User: The target is a DUF2551 domain-containing protein from Methanocella, possibly just one domain of it, with this sequence: MVLVRIKDYLSRDKDGRRRAVLEMFLENGPYETKDIDDRLREKNFDVKNKGTPAMVGLMGSKTGILSVDVTGDHNVYSIKEKYKHLVREALRETENA

The starting design is an 81-residue minibinder: MKKKRNRNLSKKRKRKLIDFLEGMIEEFAEDDDEEGVRKAKELIKKIENNSEKEAIAEFIEFFLPGESFLKEFFRIIIKGA

In silico complex, binder last:
Amino acid sequence: MVLVRIKDYLSRDKDGRRRAVLEMFLENGPYETKDIDDRLREKNFDVKNKGTPAMVGLMGSKTGILSVDVTGDHNVYSIKEKYKHLVREALRETENA
Amino acid sequence: MKKKRNRNLSKKRKRKLIDFLEGMIEEFAEDDDEEGVRKAKELIKKIENNSEKEAIAEFIEFFLPGESFLKEFFRIIIKGA
């Protein structure tokens, strides 16, 4: 179930990085990994080893919530419209965990 | 399905692939997935030792269910991005 997978993904978020990225995707999209890097650095996360492609790829693999467009020079990602409601719910329900 | 143009990974492409695998290690560690960490480290060593074809094949076999990060992985291999 998608909601359960999103909540499980967030339950492992030790420094809030996963939450910050999901919140970014709810603002609008699509985003490439550079956009995510810039936002994480803006929020003072340590963004090293260019690990964001792996993070976003595994987020999509674990939750199934991401749409990816591979036609351009860089992959761009967004939350599938039908799941945005569940992402908002998961973020709300895990806020006080 | 290898093409002639992809006989050997360039130095730049190898570095990007290693960076991708290091990112996977961080994610697996956060999930307490010791097997994922171990496998990703093995693949990095194979790439550093010029066994990248074996590493690519093993990556695909081990991570087949992860369609989204397979697309990122193949982008590095094919497009060199």

How does it sit on the target?

Model: Everything said here about structure and binding is predicted by computation, not measured. The binder docks mainly through its first and fourth helices. On the first, Phe20 and Met24 rest against the target's Pro53, Ala54 and Leu58, while Glu27, Glu30, Asp31 and the loop residue Asp32 face the target's basic Arg12, Lys14, Arg18 and Lys62. On the fourth, Phe69 covers target Gly57 and Leu58, and Glu72 hydrogen-bonds to target Asn75 and Tyr77.

User: Take each mutant against the baseline, the best design so far. What does Asp32→Phe do?

Model: This mutant is expected to be a much weaker binder. Asp32 forms salt bridges with target Arg12 and Lys14, whereas Phe yields no reliable docking to examine. A bulky, greasy ring may be ill-suited to this charged spot.

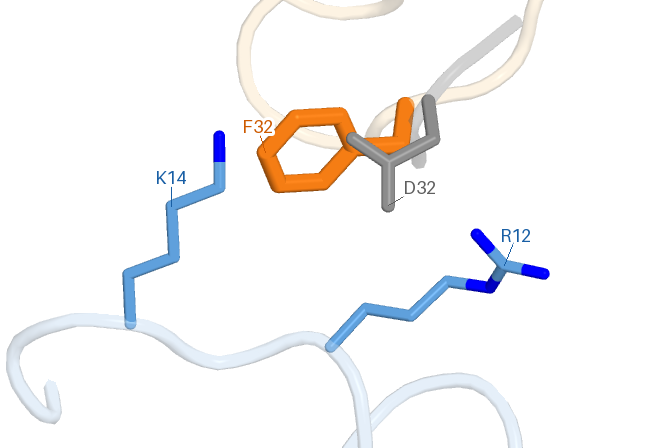
Asp32→Phe beside target Arg12 and Lys14, with the old side chain gray, the new one orange and target residues blue. Each close-up shows one of several predicted models, with close polar atoms joined by dashes; a bond that most other predictions lack is treated as absent in the text.

User: And Glu27→Lys?

Model: A much weaker binder is expected here too. Glu27 pairs with target Arg18 and lies against Met55 and Leu58. With Lys, the binder cannot be placed with confidence, plausibly because attraction to the arginine becomes repulsion.

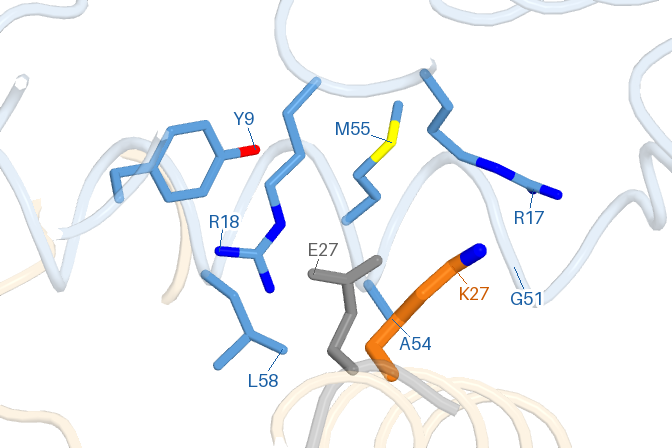
Glu27→Lys near target Arg18, Met55 and Leu58.

User: What about Phe69→Leu?

Model: It is expected to be a stronger binder and becomes the baseline. Leu keeps the contacts with target Gly57 and Leu58. Elsewhere, binder Phe28 reaches Leu58 and Glu72 reaches Pro53, though Asp32 lets go of Lys14. The smaller side chain may let the helices settle closer.

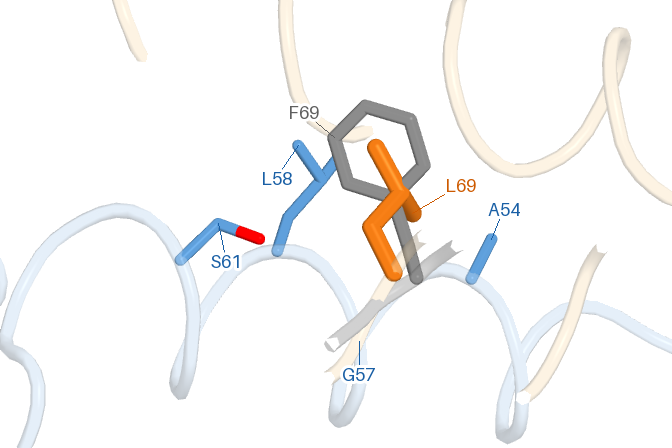
Phe69→Leu by target Ala54, Gly57, Leu58 and Ser61.

User: What if Glu27→Leu and Asp31→Phe come together?

Model: The double mutant is expected to be a far weaker binder, with no trustworthy position on the target. Both original acids pair with target Arg18, and Asp31 also with Lys62. Stripping away those charges is a likely cause, but the blame cannot be divided.

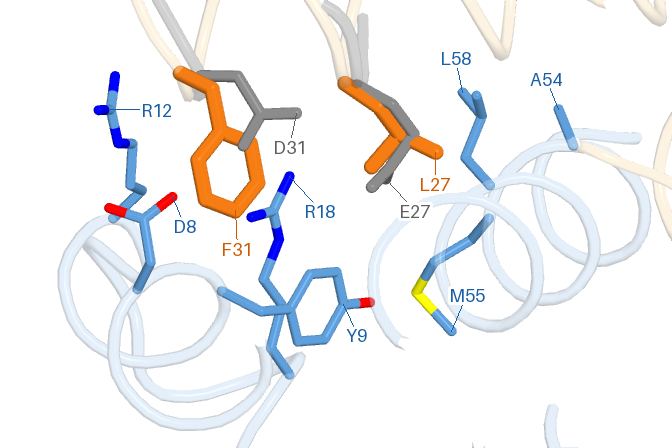
Glu27→Leu and Asp31→Phe, superposed on the earlier design's pose, near target Arg12, Arg18 and Leu58.

User: How does Leu69→Ile compare?

Model: Predicted binding is about the same, so Leu stays. Ile also covers target Gly57 and Leu58, and touches Ser61, while its backbone hydrogen-bonds to Gly57 and Ser61. Either mid-sized aliphatic side chain seems to fit.

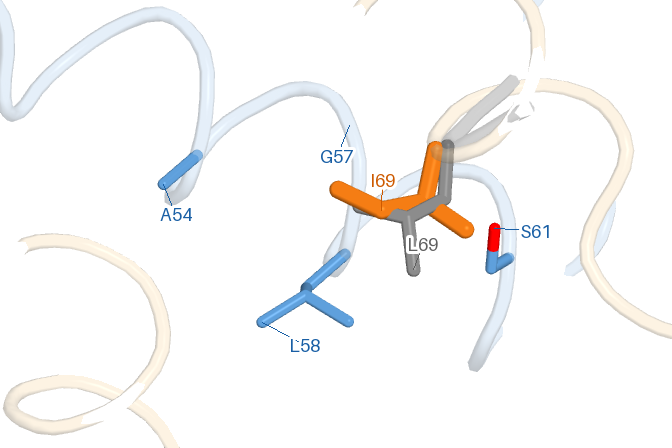
Leu69→Ile against target Gly57, Leu58 and Ser61.

User: And Glu72→Arg?

Model: That is expected to be a weaker binder. Glu72 hydrogen-bonds to target Asn75 and Tyr77 and touches Pro53, but Arg finds no lasting partner. The binder shifts, pulling its Leu69 off target Gly57 and Leu58. The carboxylate's hydrogen bonds probably help hold the fourth helix in place.

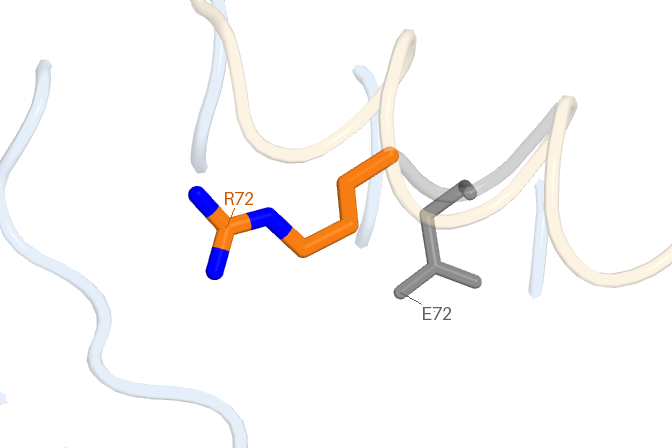
Glu72→Arg, with the old binder superposed on the new pose and no target residue near enough to draw.

User: Does Ala81→His at the tail matter?

Model: No real change in binding is expected, and Ala stays. Ala has no consistent target contact and His only grazes target Asp73, apparently too little to matter.

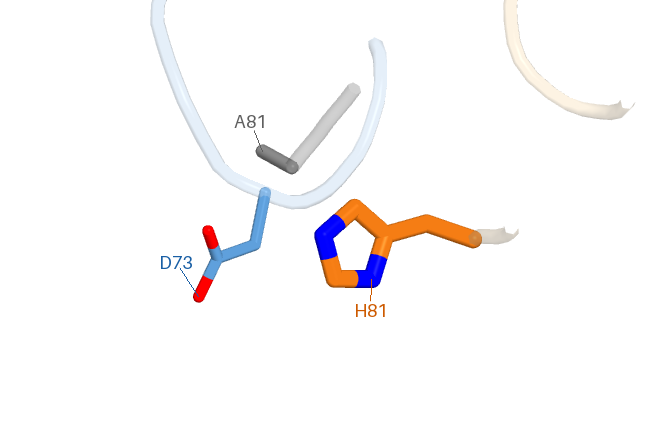
Ala81→His near target Asp73.

User: What about Phe20→Met with Leu69→Ala?

Model: Together they are expected to make a much weaker binder, which has no dependable docking. Phe20 covers target Pro53 and Ala54, and Leu69 covers Gly57 and Leu58. Shrinking both probably sacrifices much of the nonpolar packing, though neither replacement is isolated.

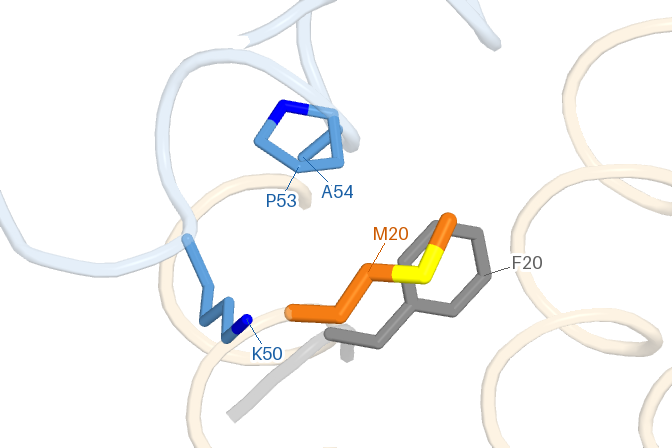
Phe20→Met near target Lys50, Pro53 and Ala54.

User: And Asp31→Gly?

Model: The expectation is a far weaker binder. Gly keeps the backbone hydrogen bond to target Arg12 but loses the salt bridges to Arg18 and Lys62. That suggests the acidic side chain is what counts, although glycine may also loosen the helix.

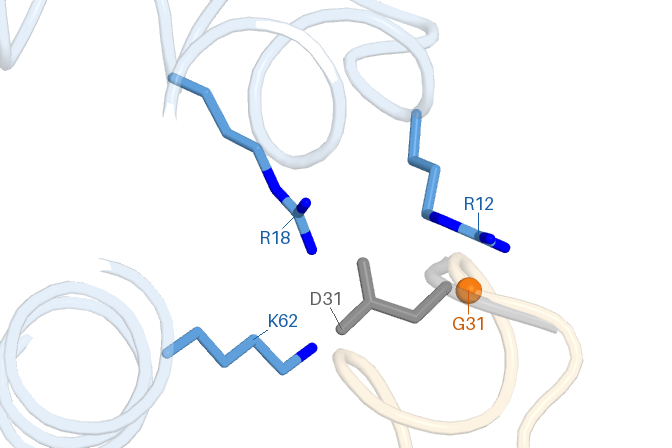
Asp31→Gly with target Arg12, Arg18 and Lys62.

User: What does Lys71→Ala do?

Model: This one is expected to be a stronger binder, and it is carried forward. Lys lies against target Val70; Ala instead touches Val68 and makes a backbone hydrogen bond to Asn75. A short nonpolar side chain may nestle against this strand region more easily than a long charged one.

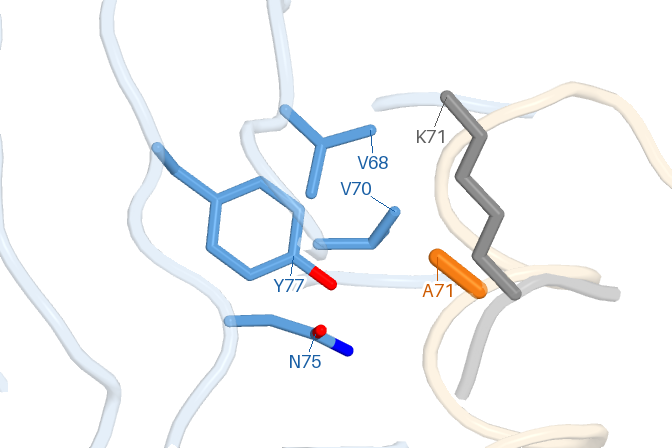
Lys71→Ala among target Val68, Val70, Asn75 and Tyr77.

User: How about Ser68→Tyr?

Model: It is expected to be a much weaker binder. Tyr keeps Ser's contacts with target Gly57 and Gly60 and adds target Leu66 and Val68. However, the binder's Gly66 and Leu69 lose backbone hydrogen bonds to target Ser61 and Gly57, and its Met24 leaves Leu58. The ring probably wedges the surfaces apart, so extra contacts at one position can cost more elsewhere.

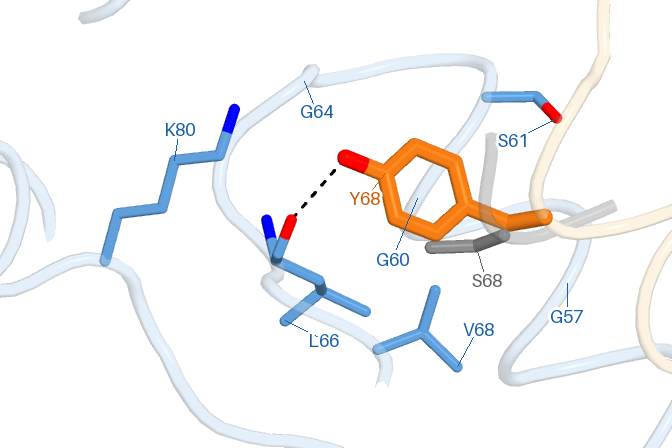
Ser68→Tyr near target Gly57, Gly60, Leu66 and Val68.

User: And Arg75→Gln?

Model: Expected binding is essentially unchanged, so Arg remains. In this baseline it only brushes target Asn75, while Gln hydrogen-bonds to the backbone of target Asp73. That bond along a loop seems to add little.

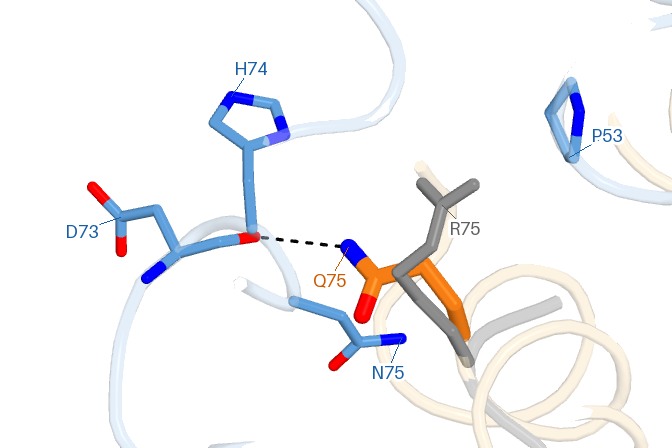
Arg75→Gln beside target Asp73, His74 and Asn75.

User: What happens with Glu72→Phe?

Model: A far weaker binder is expected. Phe still touches target Pro53 but cannot make Glu's hydrogen bonds to Asn75 and Tyr77, and the binder's backbone bonds to target Gly57 and Ser61 also disappear. As with Arg, the inference is that this pocket favors a hydrogen-bond acceptor.

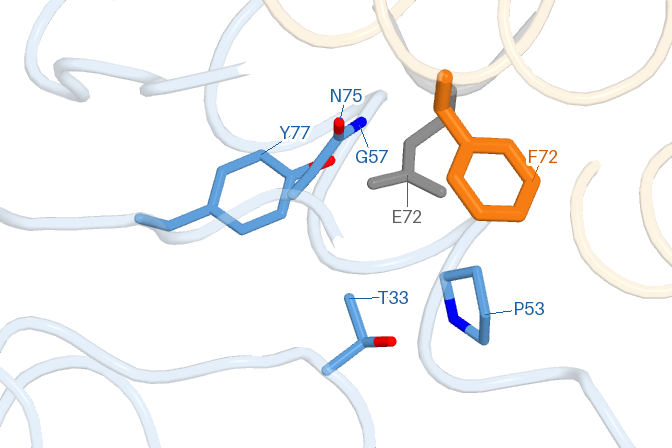
Glu72→Phe near target Thr33, Pro53, Asn75 and Tyr77.

User: What about Gly23→Ala plus Glu30→Ile?

Model: The pair is expected to give a stronger binder and forms the new baseline. Gly23 scarcely meets target Ala54, whereas Ala contacts Lys48. Glu30 pairs with target Arg18 but also sits near the acidic Asp13 and Asp15; Ile simply leans on Arg12. Binder Lys16, Asp19 and Phe20 gain contacts with the target's Asn49–Lys50 loop, although the backbone bonds to Gly57 and Ser61 lapse. Ala may steady the helix and Ile may relieve repulsion, but neither can be credited alone.

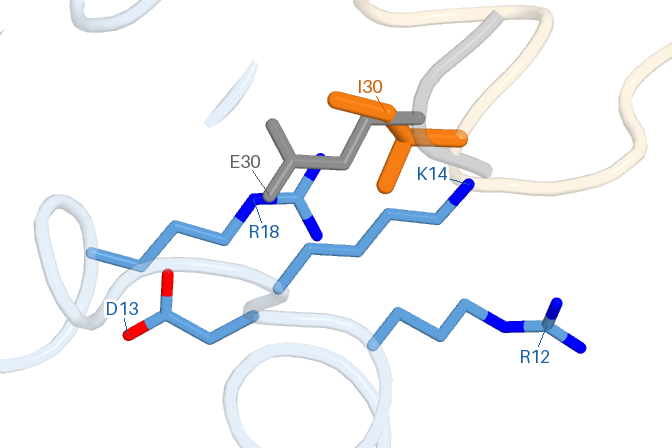
Glu30→Ile near target Arg12, Asp13, Lys14 and Arg18.

User: And Glu27→Asp?

Model: It should bind about as well, by prediction, and Glu is kept. Asp retains target Arg18 and Leu58, trading the Met55 contact for a salt bridge to Lys62. Charge seems to matter more than length here.

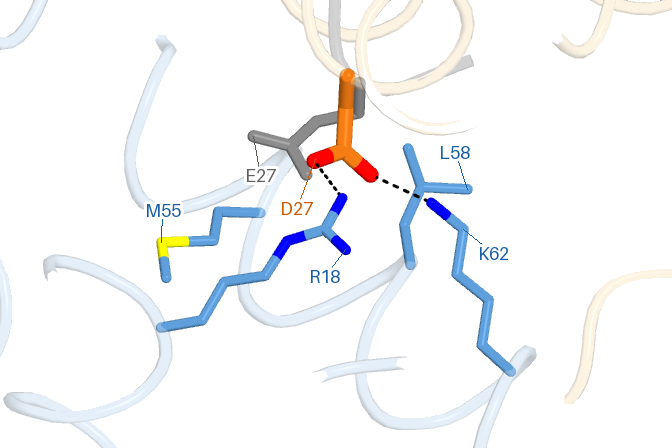
Glu27→Asp with target Arg18, Met55, Leu58 and Lys62.

User: How does Glu26→Asp fare?

Model: Neither a stronger nor a weaker binder is expected, so the baseline stands. Both acids form a salt bridge with target Lys48, and the extra packing Glu makes against it appears dispensable.

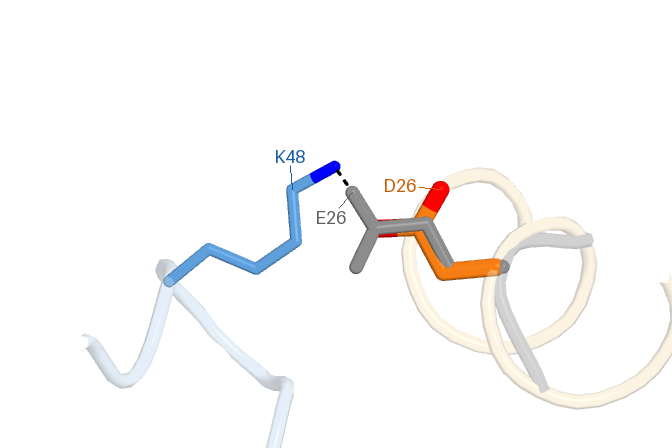
Glu26→Asp beside target Lys48.

User: What about Asp31→Pro?

Model: This mutant is expected to be a much weaker binder. Asp touches target Arg12 and pairs with Arg18 and Lys62, while Pro holds no persistent contact. Proline may distort the helix, but the loss it shares with Gly is the negative charge.

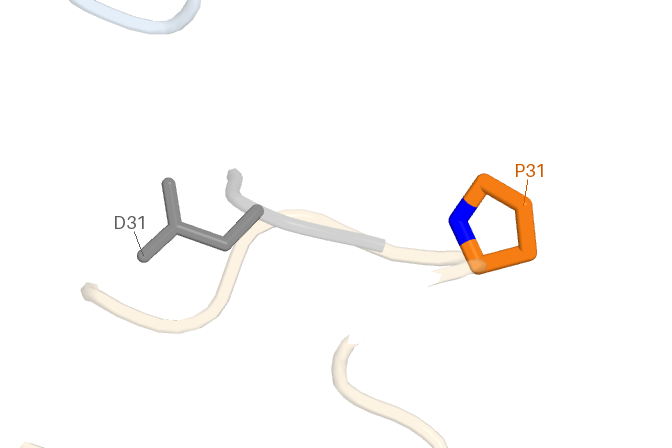
Asp31→Pro, with the old binder superposed on the new pose and no target residue within drawing range.

User: And Gly66→Tyr with Arg75→Gln?

Model: The combination is expected to be a stronger binder and takes over as the baseline. Gly66 only skims target Ser61, whereas Tyr lies on both Leu58 and Ser61. Binder Leu69 regains its backbone bond to target Gly57, though Met24 leaves Leu58. Arg75 here hydrogen-bonds along the target loop from Val70 to Asn75; Gln keeps just the Asp73 bond and contact with Asn75. Since Gln alone makes little difference on an earlier baseline, Tyr is the likelier contributor, but it is never tested by itself.

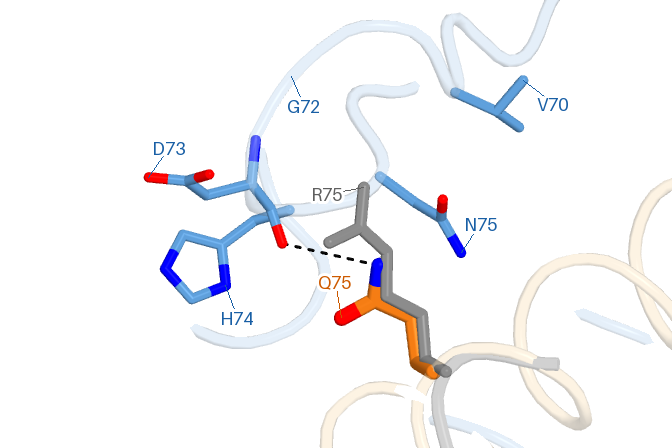
Arg75→Gln along target Val70, Gly72, Asp73, His74 and Asn75.

User: What does Asp32→Asn do?

Model: Little difference in binding is expected, and Asp stays. Asn gives up the salt bridge to target Arg12 and gains no stable contact. The charge is therefore dispensable in this baseline, hinting that Phe's trouble lies in its bulk or greasiness.

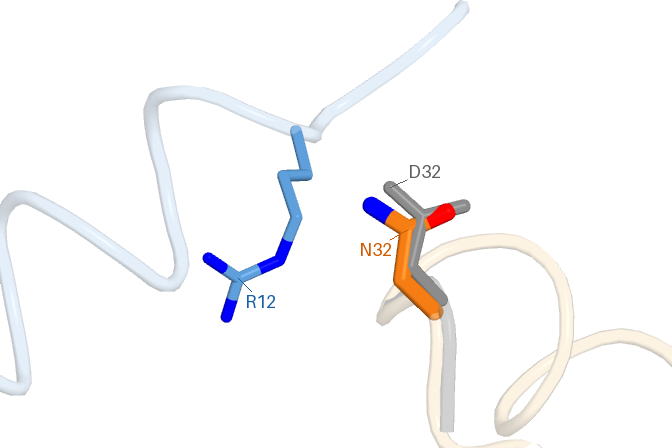
Asp32→Asn near target Arg12.

User: Which design comes out best overall?

Model: The one carrying Gly23→Ala, Glu30→Ile, Gly66→Tyr, Phe69→Leu, Lys71→Ala and Arg75→Gln. It is expected to be a much stronger binder than the start, and its interface is predicted with confidence. Its sequence is: MKKKRNRNLSKKRKRKLIDFLEAMIEEFAIDDDEEGVRKAKELIKKIENNSEKEAIAEFIEFFLPYESLLAEFFQIIIKGA

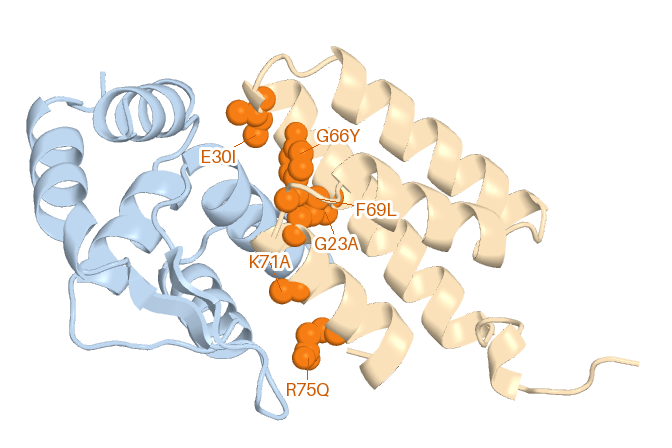
The final complex, with the target pale blue, the binder pale orange and side chains that differ from the start as orange spheres.

User: So what does this target want from a binder?

Model: The predictions favor a nonpolar center held between polar anchors. Binder Phe20, Phe28, Tyr66 and Leu69 cover the target helix from Pro53 to Ser61, with Leu or Ile suiting position 69. Small residues at binder positions 68 and 71 appear to allow a close approach and backbone hydrogen bonds.

On one side, the predictions favor Glu or Asp at binder position 27 and Asp at 31, facing target Arg18 and Lys62. On the other, they favor Glu72, bonding to target Asn75 and Tyr77. Not every acid is needed: Ile30 works alongside Ala23, and position 32 accepts Asn. Positions 26, 75 and 81 tolerate the replacements tried.

They disfavor a positive charge at 27, losing the acid at 31 or 72, aromatic bulk at 32 or 68, and shrinking 20 and 69 together.